# Editing a nanobody against the ribonuclease P protein

The target is the ribonuclease P protein component from Bacillota.

Target sequence: MQKQFRLKKRAAFAYVYRKGEKASARDLLLLSAKSKEGLKIGLSVSKKVGNAVTRNRVKRLLREAIKPLTDRIDDGFMYVIVAYPSIAEKDFFSVSKSVEQAFSRAGKLK

Starting nanobody, numbered sequentially along its chain: QVQLVESGGGLVQVGGSLRLSCVVSGSISSFLFIGWYRQAPGKRREMVADISKDDDTNYAGSVKGRFTISRDNAKKTSYLQMNNVKPEDTGVYYCRLESMGGYWGQGTQVTVSS

Structure prediction before any mutation:
């Protein structure tokens, strides 16, 4: 996932948590909220997933899984991916499938 | 097919140093990270460090400042330099390659003695 698409502001996360439409997939939840600011994707990987090194690995897996989908994701929304603790032991294939499925189930994948 | 072989484990005294190697063989079309994990007896395997294809590193807090991960693409090898070792560093050290799937080595024993 390219740096320009990263959601960083706390207020934007709070907005997506409050207003976002939910779509579940294995090991993660996708929240989608309408936005006029172009494509933004935030990652929420809490301490329940693991220690700092594990959370950093999960974030890198998620960013790599998003990269090939970027041109297919509806850019009229901002998103938050909430990782469940079960993601900690998953490989890139599993994470990639879960990310794609979440966007597809949300109706946000072309 | 991908295989990972660790080496360099053994007995080391507290405060000493040891270098582990992980040699990757077989065809790899893409990889994301190569990392090191360790498992002490009766404990879960824990992540120690990894290094991405872009050489970005990531360390567990318990080893930061003491351990250094690196890799040599020409040799298809990752290294874990362990400095100032402590008794809690004792365990079997495994390397893992993250590609589409995860590939594990067989492990190498590190034993820290006083």
């Amino acid at each position: 996932m390219q740096k320009q698409f990263r959601l960083k502001k706390r207020a934007a996360f709070a907005y997506v948590y409050r207003k976002g439409e939910k779509a579940s997939a294995r090991d993660l939840l996708l929240l989608s909220a309408k936005s006029k600011e172009g494509l933004k994707i935030g990652l929420s990987v809490s301490k329940k997933v693991g220690n700092a090194v594990t959370r950093n690995r999960v974030k890198r897996l998620l960013r790599e899984a998003i990269k090939p989908l970027t041109d297919r994701i509806d850019d009229g929304f901002m998103y938050v991916i909430v990782a469940y603790p079960s993601i900690a032991e998953k490989d890139f294939f599993s994470v990639s499938k879960s990310v794609e499925q979440a966007f597809s189930r949300a109706g946000k994948l072309k | 097919q991908v295989q990972l072989v660790e080496s360099g484990g053994g007995l080391v005294q507290v405060g000493g140093s040891l270098r582990l190697s992980c040699v990757v063989s077989g065809s790899i079309s893409s990889f994301l990270f190569i990392g090191w994990y360790r498992q002490a007896p009766g404990k879960r395997r824990e992540m120690v460090a990894d290094i991405s294809k872009d050489d970005d590193t990531n360390y567990a807090g318990s080893v930061k400042g003491r351990f250094t991960i690196s890799r040599d693409n020409a040799k298809k090898t990752s290294y874990l330099q362990m400095n100032n070792v402590k008794p809690e560093d004792t365990g079997v050290y495994y390397c893992r390659l993250e590609s589409m799937g995860g590939y594990w080595g067989q492990g190498t024993q590190v034993t820290v003695s006083s």

Every structure and outcome here is a computed prediction, and none has been tested experimentally.

## Trial 1

The starting nanobody is the first reference, and the edits are Leu32 to Ile, Phe33 to Trp and Ser99 to Lys. In CDR1, Leu32 rests against target Glu64 and Phe92, and Phe33 against target Arg60 and Leu61. Ser99, in CDR3, grazes target Phe92. These edits would impair recognition. True?

True, predicted recognition suffers badly, and no reliable bound arrangement emerges. Reshaping two packed side chains may spoil the fit, but no single edit can be blamed.

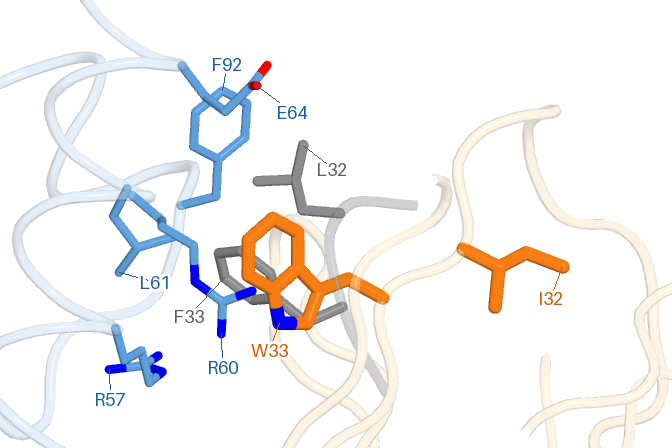
Phe33 to Trp and Leu32 to Ile, overlaid on the reference pose, with old side chains gray, new ones orange, and target Arg60, Leu61, Glu64 and Phe92 blue. Dashes in these pictures mark polar contacts in a single prediction; only those that persist from model to model count as bonds in the text.

## Trial 2

Binder Phe33 lies against target Arg60 and Leu61, while Gly101 in CDR3 brushes target Asp91. Would you expect Phe33 to Leu with Gly101 to Asn to help engagement?

No, they should hinder it greatly. Leu33 meets target Arg57 and Arg60, and Asn101 only skims target Asp91 and Phe93. Binder Glu98 loses its packing against target Leu61 and Asp91 and its hydrogen bond to the Phe92 backbone, which suggests that CDR3 sits less snugly.

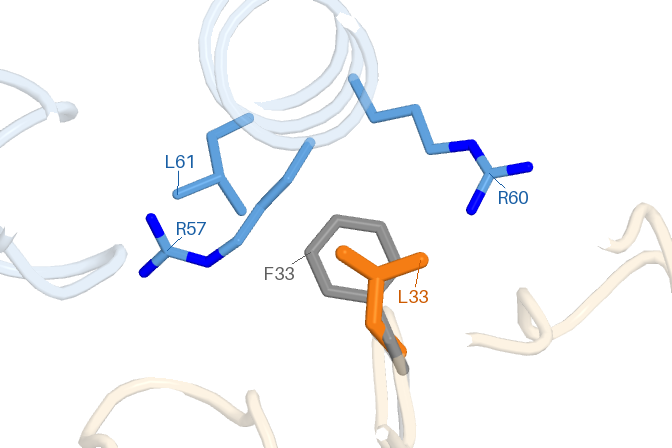
Phe33 to Leu beside target Arg57, Arg60 and Leu61.

## Trial 3

The edits are Asp50 to Glu, Asn58 to Leu and Gly102 to Arg. In CDR2, Asp50 forms a salt bridge with target Arg60, and Asn58 hydrogen-bonds to target Asn56 and the Val53 backbone. Gly102, in CDR3, grazes target Asp91. Does this variant hold on more tightly?

Seemingly not; its predicted grip loosens sharply, with no dependable placement on the target. Leucine cannot make asparagine's side-chain hydrogen bonds, and a longer acid may misalign the salt bridge.

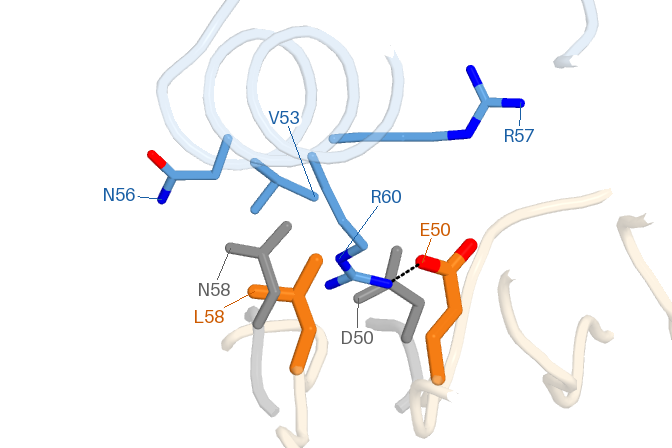
Asn58 to Leu and Asp50 to Glu near target Val53, Asn56, Arg57 and Arg60.

## Trial 4

CDR3 receives Glu98 to Asp, Gly101 to Arg and Gly102 to Ser. Glu98 pairs with target Arg57, lies against target Leu61 and Asp91, and hydrogen-bonds to the target's Phe92 backbone. Both glycines brush target Asp91. These edits would impair recognition. True?

Not true; recognition is predicted to improve, and this variant becomes the reference. Asp98 keeps only the salt bridge, Arg101 pairs with target Asp91 and leans on target Phe93, and Ser102 makes little contact. Target Glu89 gains a salt bridge with framework Arg45 and a backbone hydrogen bond with binder Arg96.

Meanwhile, binder Lys53 parts from target Glu64 and the like-charged Lys67, and binder Asn58 loses its bond to target Val53. The new pairings with the target's acidic loop plausibly outweigh the losses, though the credit belongs to the edits as a group.

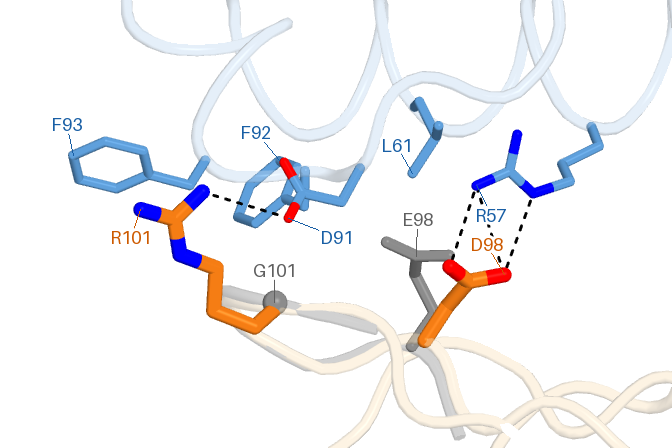
Glu98 to Asp and Gly101 to Arg with target Arg57, Leu61, Asp91, Phe92 and Phe93.

## Trial 5

Binder Asp50 pairs with target Arg60, and binder Arg101 contacts target Asp91 and Phe93. Would you expect Asp50 to Arg with Arg101 to Ile to help engagement?

No, predicted engagement falls steeply. Arg50 hydrogen-bonds to target Thr54 but presses against the positive target Arg57, while Ile101 retains only the Phe93 contact. Trading two salt bridges for a repulsion is the likely cost.

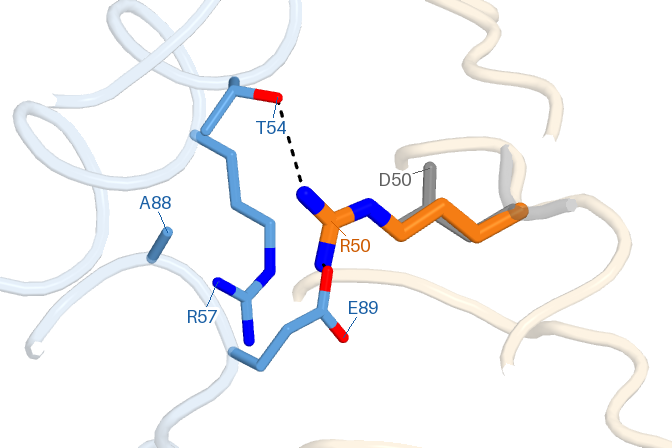
Asp50 to Arg near target Thr54, Arg57, Ala88 and Glu89, with the old binder overlaid on the new pose.

## Trial 6

Binder Ser102 makes only glancing contact with target Arg57 and Asp91. Does the Ser102 to Glu variant hold on more tightly?

Seemingly not; its modelled grip is far looser. Glu102 lies against target Asp91, and binder Arg45 and Arg96 lose their bonds to target Glu89, although binder Lys53 regains target Glu64. The added negative charge probably repels the acidic loop.

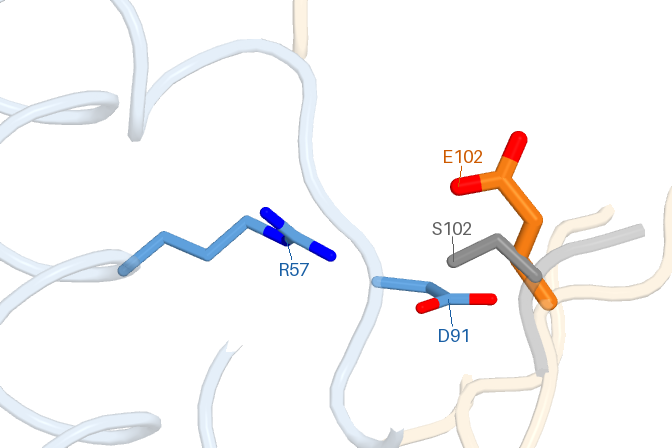
Ser102 to Glu beside target Arg57 and Asp91.

## Trial 7

In CDR3, Arg96 bonds to the backbone of target Glu89 but sits near the like-charged target Arg57. Met100 nestles against target Phe92 and Phe93, sharing a backbone hydrogen bond with the latter. Arg96 to Gln with Met100 to Tyr would impair recognition. True?

True, predicted recognition is much poorer, and no trustworthy complex appears. A rigid tyrosine may fit the rings less well than flexible methionine, or the acidic loop may need arginine's charge nearby.

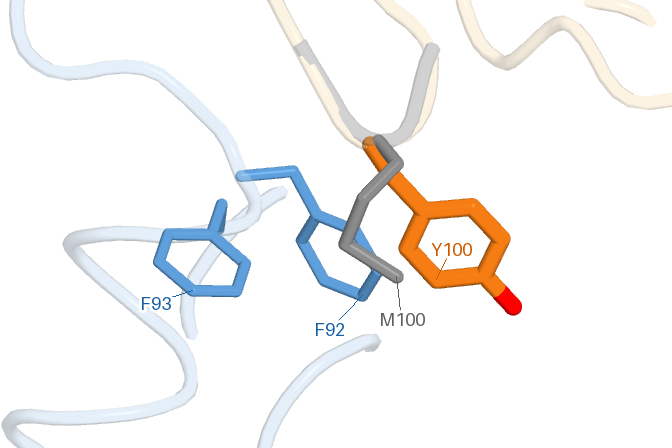
Met100 to Tyr, overlaid on the reference pose, with target Phe92 and Phe93.

## Trial 8

The edits are Leu32 to Phe, Phe33 to Trp and Ser102 to Asp. Leu32 touches target Glu64 and Phe92, Phe33 touches target Arg60 and Leu61, and Ser102 skims target Arg57 and Asp91. Would you expect these edits to help engagement?

No, they should hinder it severely, and the binder's position becomes uncertain. Larger rings may crowd the target helix, while Asp102 may repel the acidic loop as Glu102 appears to.

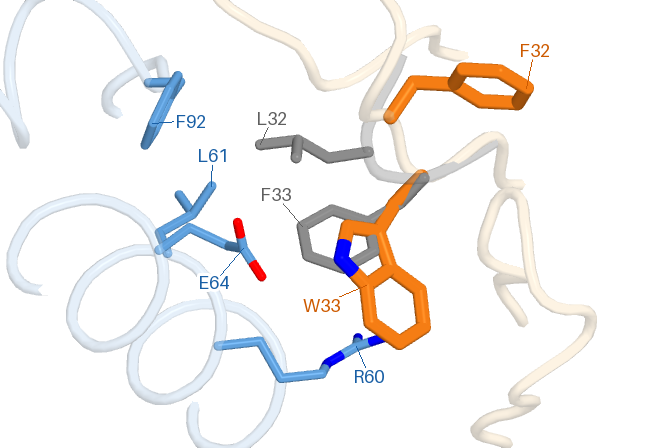
Phe33 to Trp and Leu32 to Phe, overlaid on the reference pose, with target Arg60, Leu61, Glu64 and Phe92.

## Trial 9

In the current reference, binder Asn58 only brushes target Val53, Asn56 and Arg60. Does the Asn58 to Asp variant hold on more tightly?

Seemingly yes; its predicted grip tightens, and it becomes the reference. Asp58 settles against target Val53 and hydrogen-bonds to target Asn56. Aspartate keeps nearly the same shape while adding a negative charge, which probably suits this arginine-rich helix even without a new salt bridge.

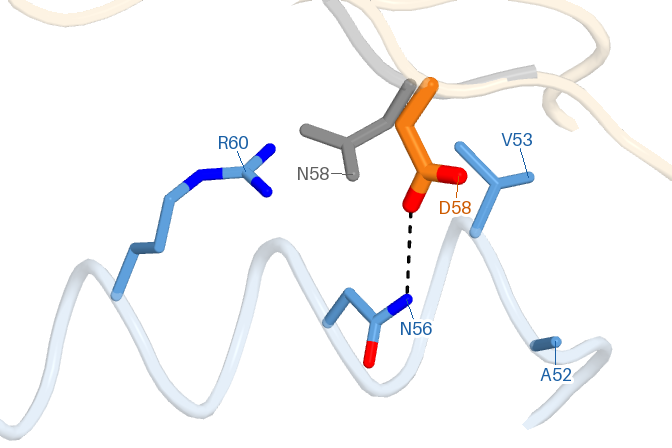
Asn58 to Asp with target Ala52, Val53, Asn56 and Arg60.

## Trial 10

Binder Leu32 still rests against target Glu64 and Phe92. Leu32 to Pro would impair recognition. True?

True, this edit alone greatly impairs predicted recognition, leaving no reliable bound arrangement. Proline has less reach than leucine and restricts the backbone, so it may both remove packing and distort CDR1.

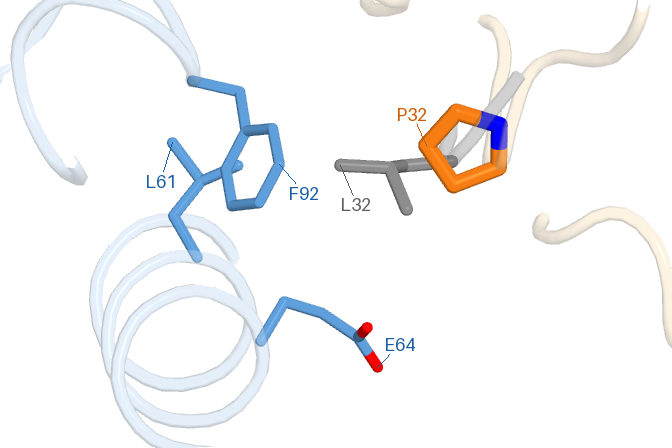
Leu32 to Pro, overlaid on the reference pose, with target Leu61, Glu64 and Phe92.

## Trial 11

Ser52, in CDR2, has no consistent contact with the target. Would you expect Ser52 to Asp to help engagement?

No, predicted engagement is about the same, so the reference keeps serine. Asp52 merely grazes target Arg60 and forms no salt bridge. A complementary charge apparently adds little when it is so loosely placed.

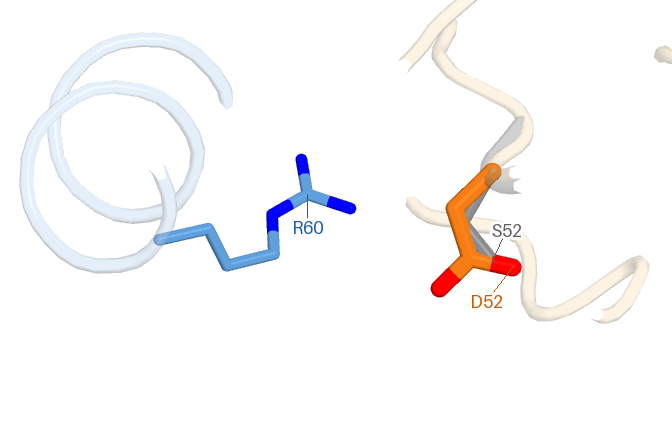
Ser52 to Asp beside target Arg60.

## Trial 12

Binder Phe33 lies against target Arg60 and Leu61, while Lys53 in CDR2 now has no steady partner. Does a variant with Phe33 to Gly and Lys53 to Gln hold on more tightly?

Seemingly yes; the computed hold is stronger, and both edits enter the reference. Gly33 hardly reaches target Arg60, but Gln53 hydrogen-bonds to target Glu64. Target Arg60 also gains a hydrogen bond to the backbone of binder Leu32 and contact with binder Ser52. Removing the ring may let that arginine settle closer, though neither edit is tested alone.

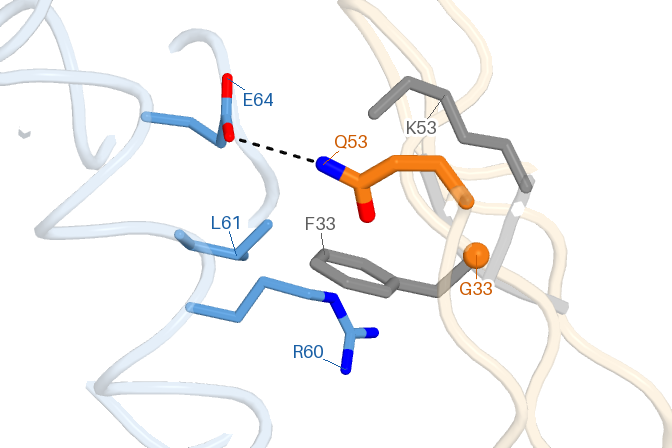
Phe33 to Gly and Lys53 to Gln with target Arg60, Leu61 and Glu64.

## Trial 13

Binder Leu32 now touches target Leu61, Glu64 and Phe92, and its backbone bonds to target Arg60. In CDR2, Ser52 meets that same arginine, and Tyr59 grazes target Val53. Leu32 to Val, Ser52 to Thr and Tyr59 to Arg would together impair recognition. True?

True, predicted recognition drops sharply, with no convincing complex. Valine may be too short, threonine may crowd target Arg60, or the new arginine may repel the positive helix; the trial cannot separate these possibilities.

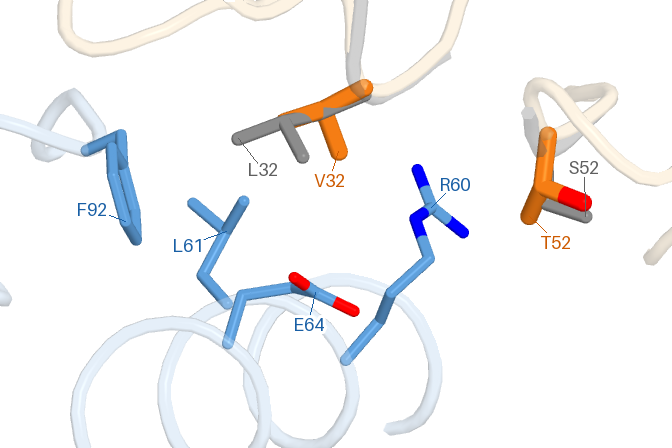
Leu32 to Val and Ser52 to Thr, overlaid on the reference pose, with target Arg60, Leu61, Glu64 and Phe92.

## Trial 14

Binder Asp98 forms a salt bridge with target Arg57. Would you expect Asp98 to Glu, which restores the starting residue, to help engagement?

No, modelled engagement seems essentially unaffected, and Asp98 stays. Glu98 makes the same salt bridge, suggesting that either length serves to deliver the charge.

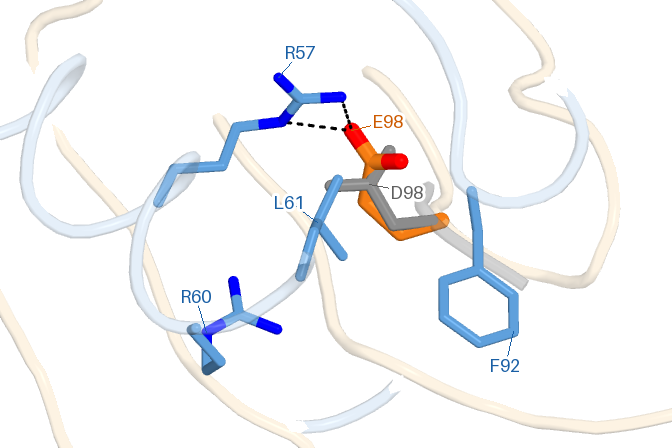
Asp98 to Glu with target Arg57, Arg60, Leu61 and Phe92.

## Trial 15

Binder Asp50 remains paired with target Arg60. Does the Asp50 to Arg variant, this time with no accompanying edit, hold on more tightly?

Seemingly not; its predicted grip is far weaker, and its placement is unreliable. Reversing the charge likely turns attraction to the positive helix into repulsion.

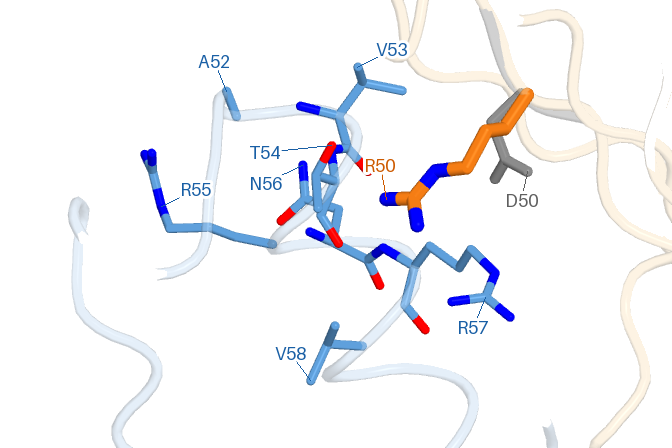
Asp50 to Arg, overlaid on the reference pose, with target residues Ala52 through Val58.

## Trial 16

CDR3 receives Arg96 to Phe, Asp98 to Ser and Ser99 to Asp. Arg96 contacts target Glu89 and lies near target Arg57, Asp98 pairs with that arginine, and Ser99 brushes target Phe92. These edits would impair recognition. True?

True, predicted recognition is far worse, and no dependable arrangement emerges. Losing the links to both target Glu89 and Arg57 is a plausible cause, though each edit's share is unknown.

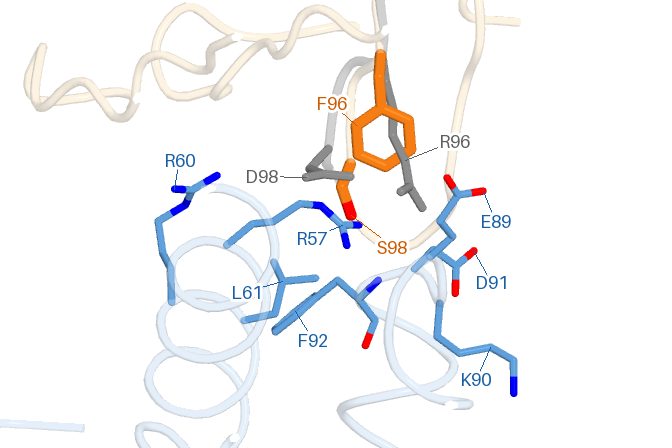
Arg96 to Phe and Asp98 to Ser, overlaid on the reference pose, with target Arg57, Glu89, Asp91 and Phe92.

## What the predictions favor

The best design is the reference from trial 12, predicted to bind far better than the start. It carries Phe33 to Gly, Lys53 to Gln, Asn58 to Asp, Glu98 to Asp, Gly101 to Arg and Gly102 to Ser.

Final sequence: QVQLVESGGGLVQVGGSLRLSCVVSGSISSFLGIGWYRQAPGKRREMVADISQDDDTDYAGSVKGRFTISRDNAKKTSYLQMNNVKPEDTGVYYCRLDSMRSYWGQGTQVTVSS

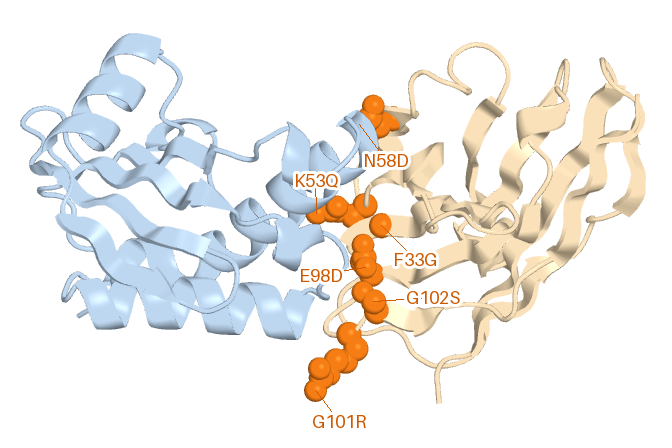
The final complex, with the target pale blue, the binder pale orange and side chains that differ from the start as orange spheres.

Along the target's positive helix, the predictions favor acidic and polar binder residues: Asp50 for target Arg60, either acid at 98 for target Arg57, and Asp58 for target Asn56. Gly33 and Gln53 are favored as a pair, with the glutamine reaching target Glu64.

At the target's acidic loop the preference reverses, with binder Arg45 and Arg96 meeting target Glu89 and binder Arg101 meeting target Asp91. Hydrophobic side chains complete the interface: Leu32 against target Leu61 and Phe92, framework Met47 against target Val53 and Arg57, and Met100 against target Phe92 and Phe93.

The clearest things to avoid are arginine at binder position 50, glutamate at 102 and proline at 32, each predicted to be very harmful alone. Other replacements of Leu32, Arg96 or Met100, and tryptophan at 33, fare badly too, but appear only alongside other edits, so the case against each is less certain.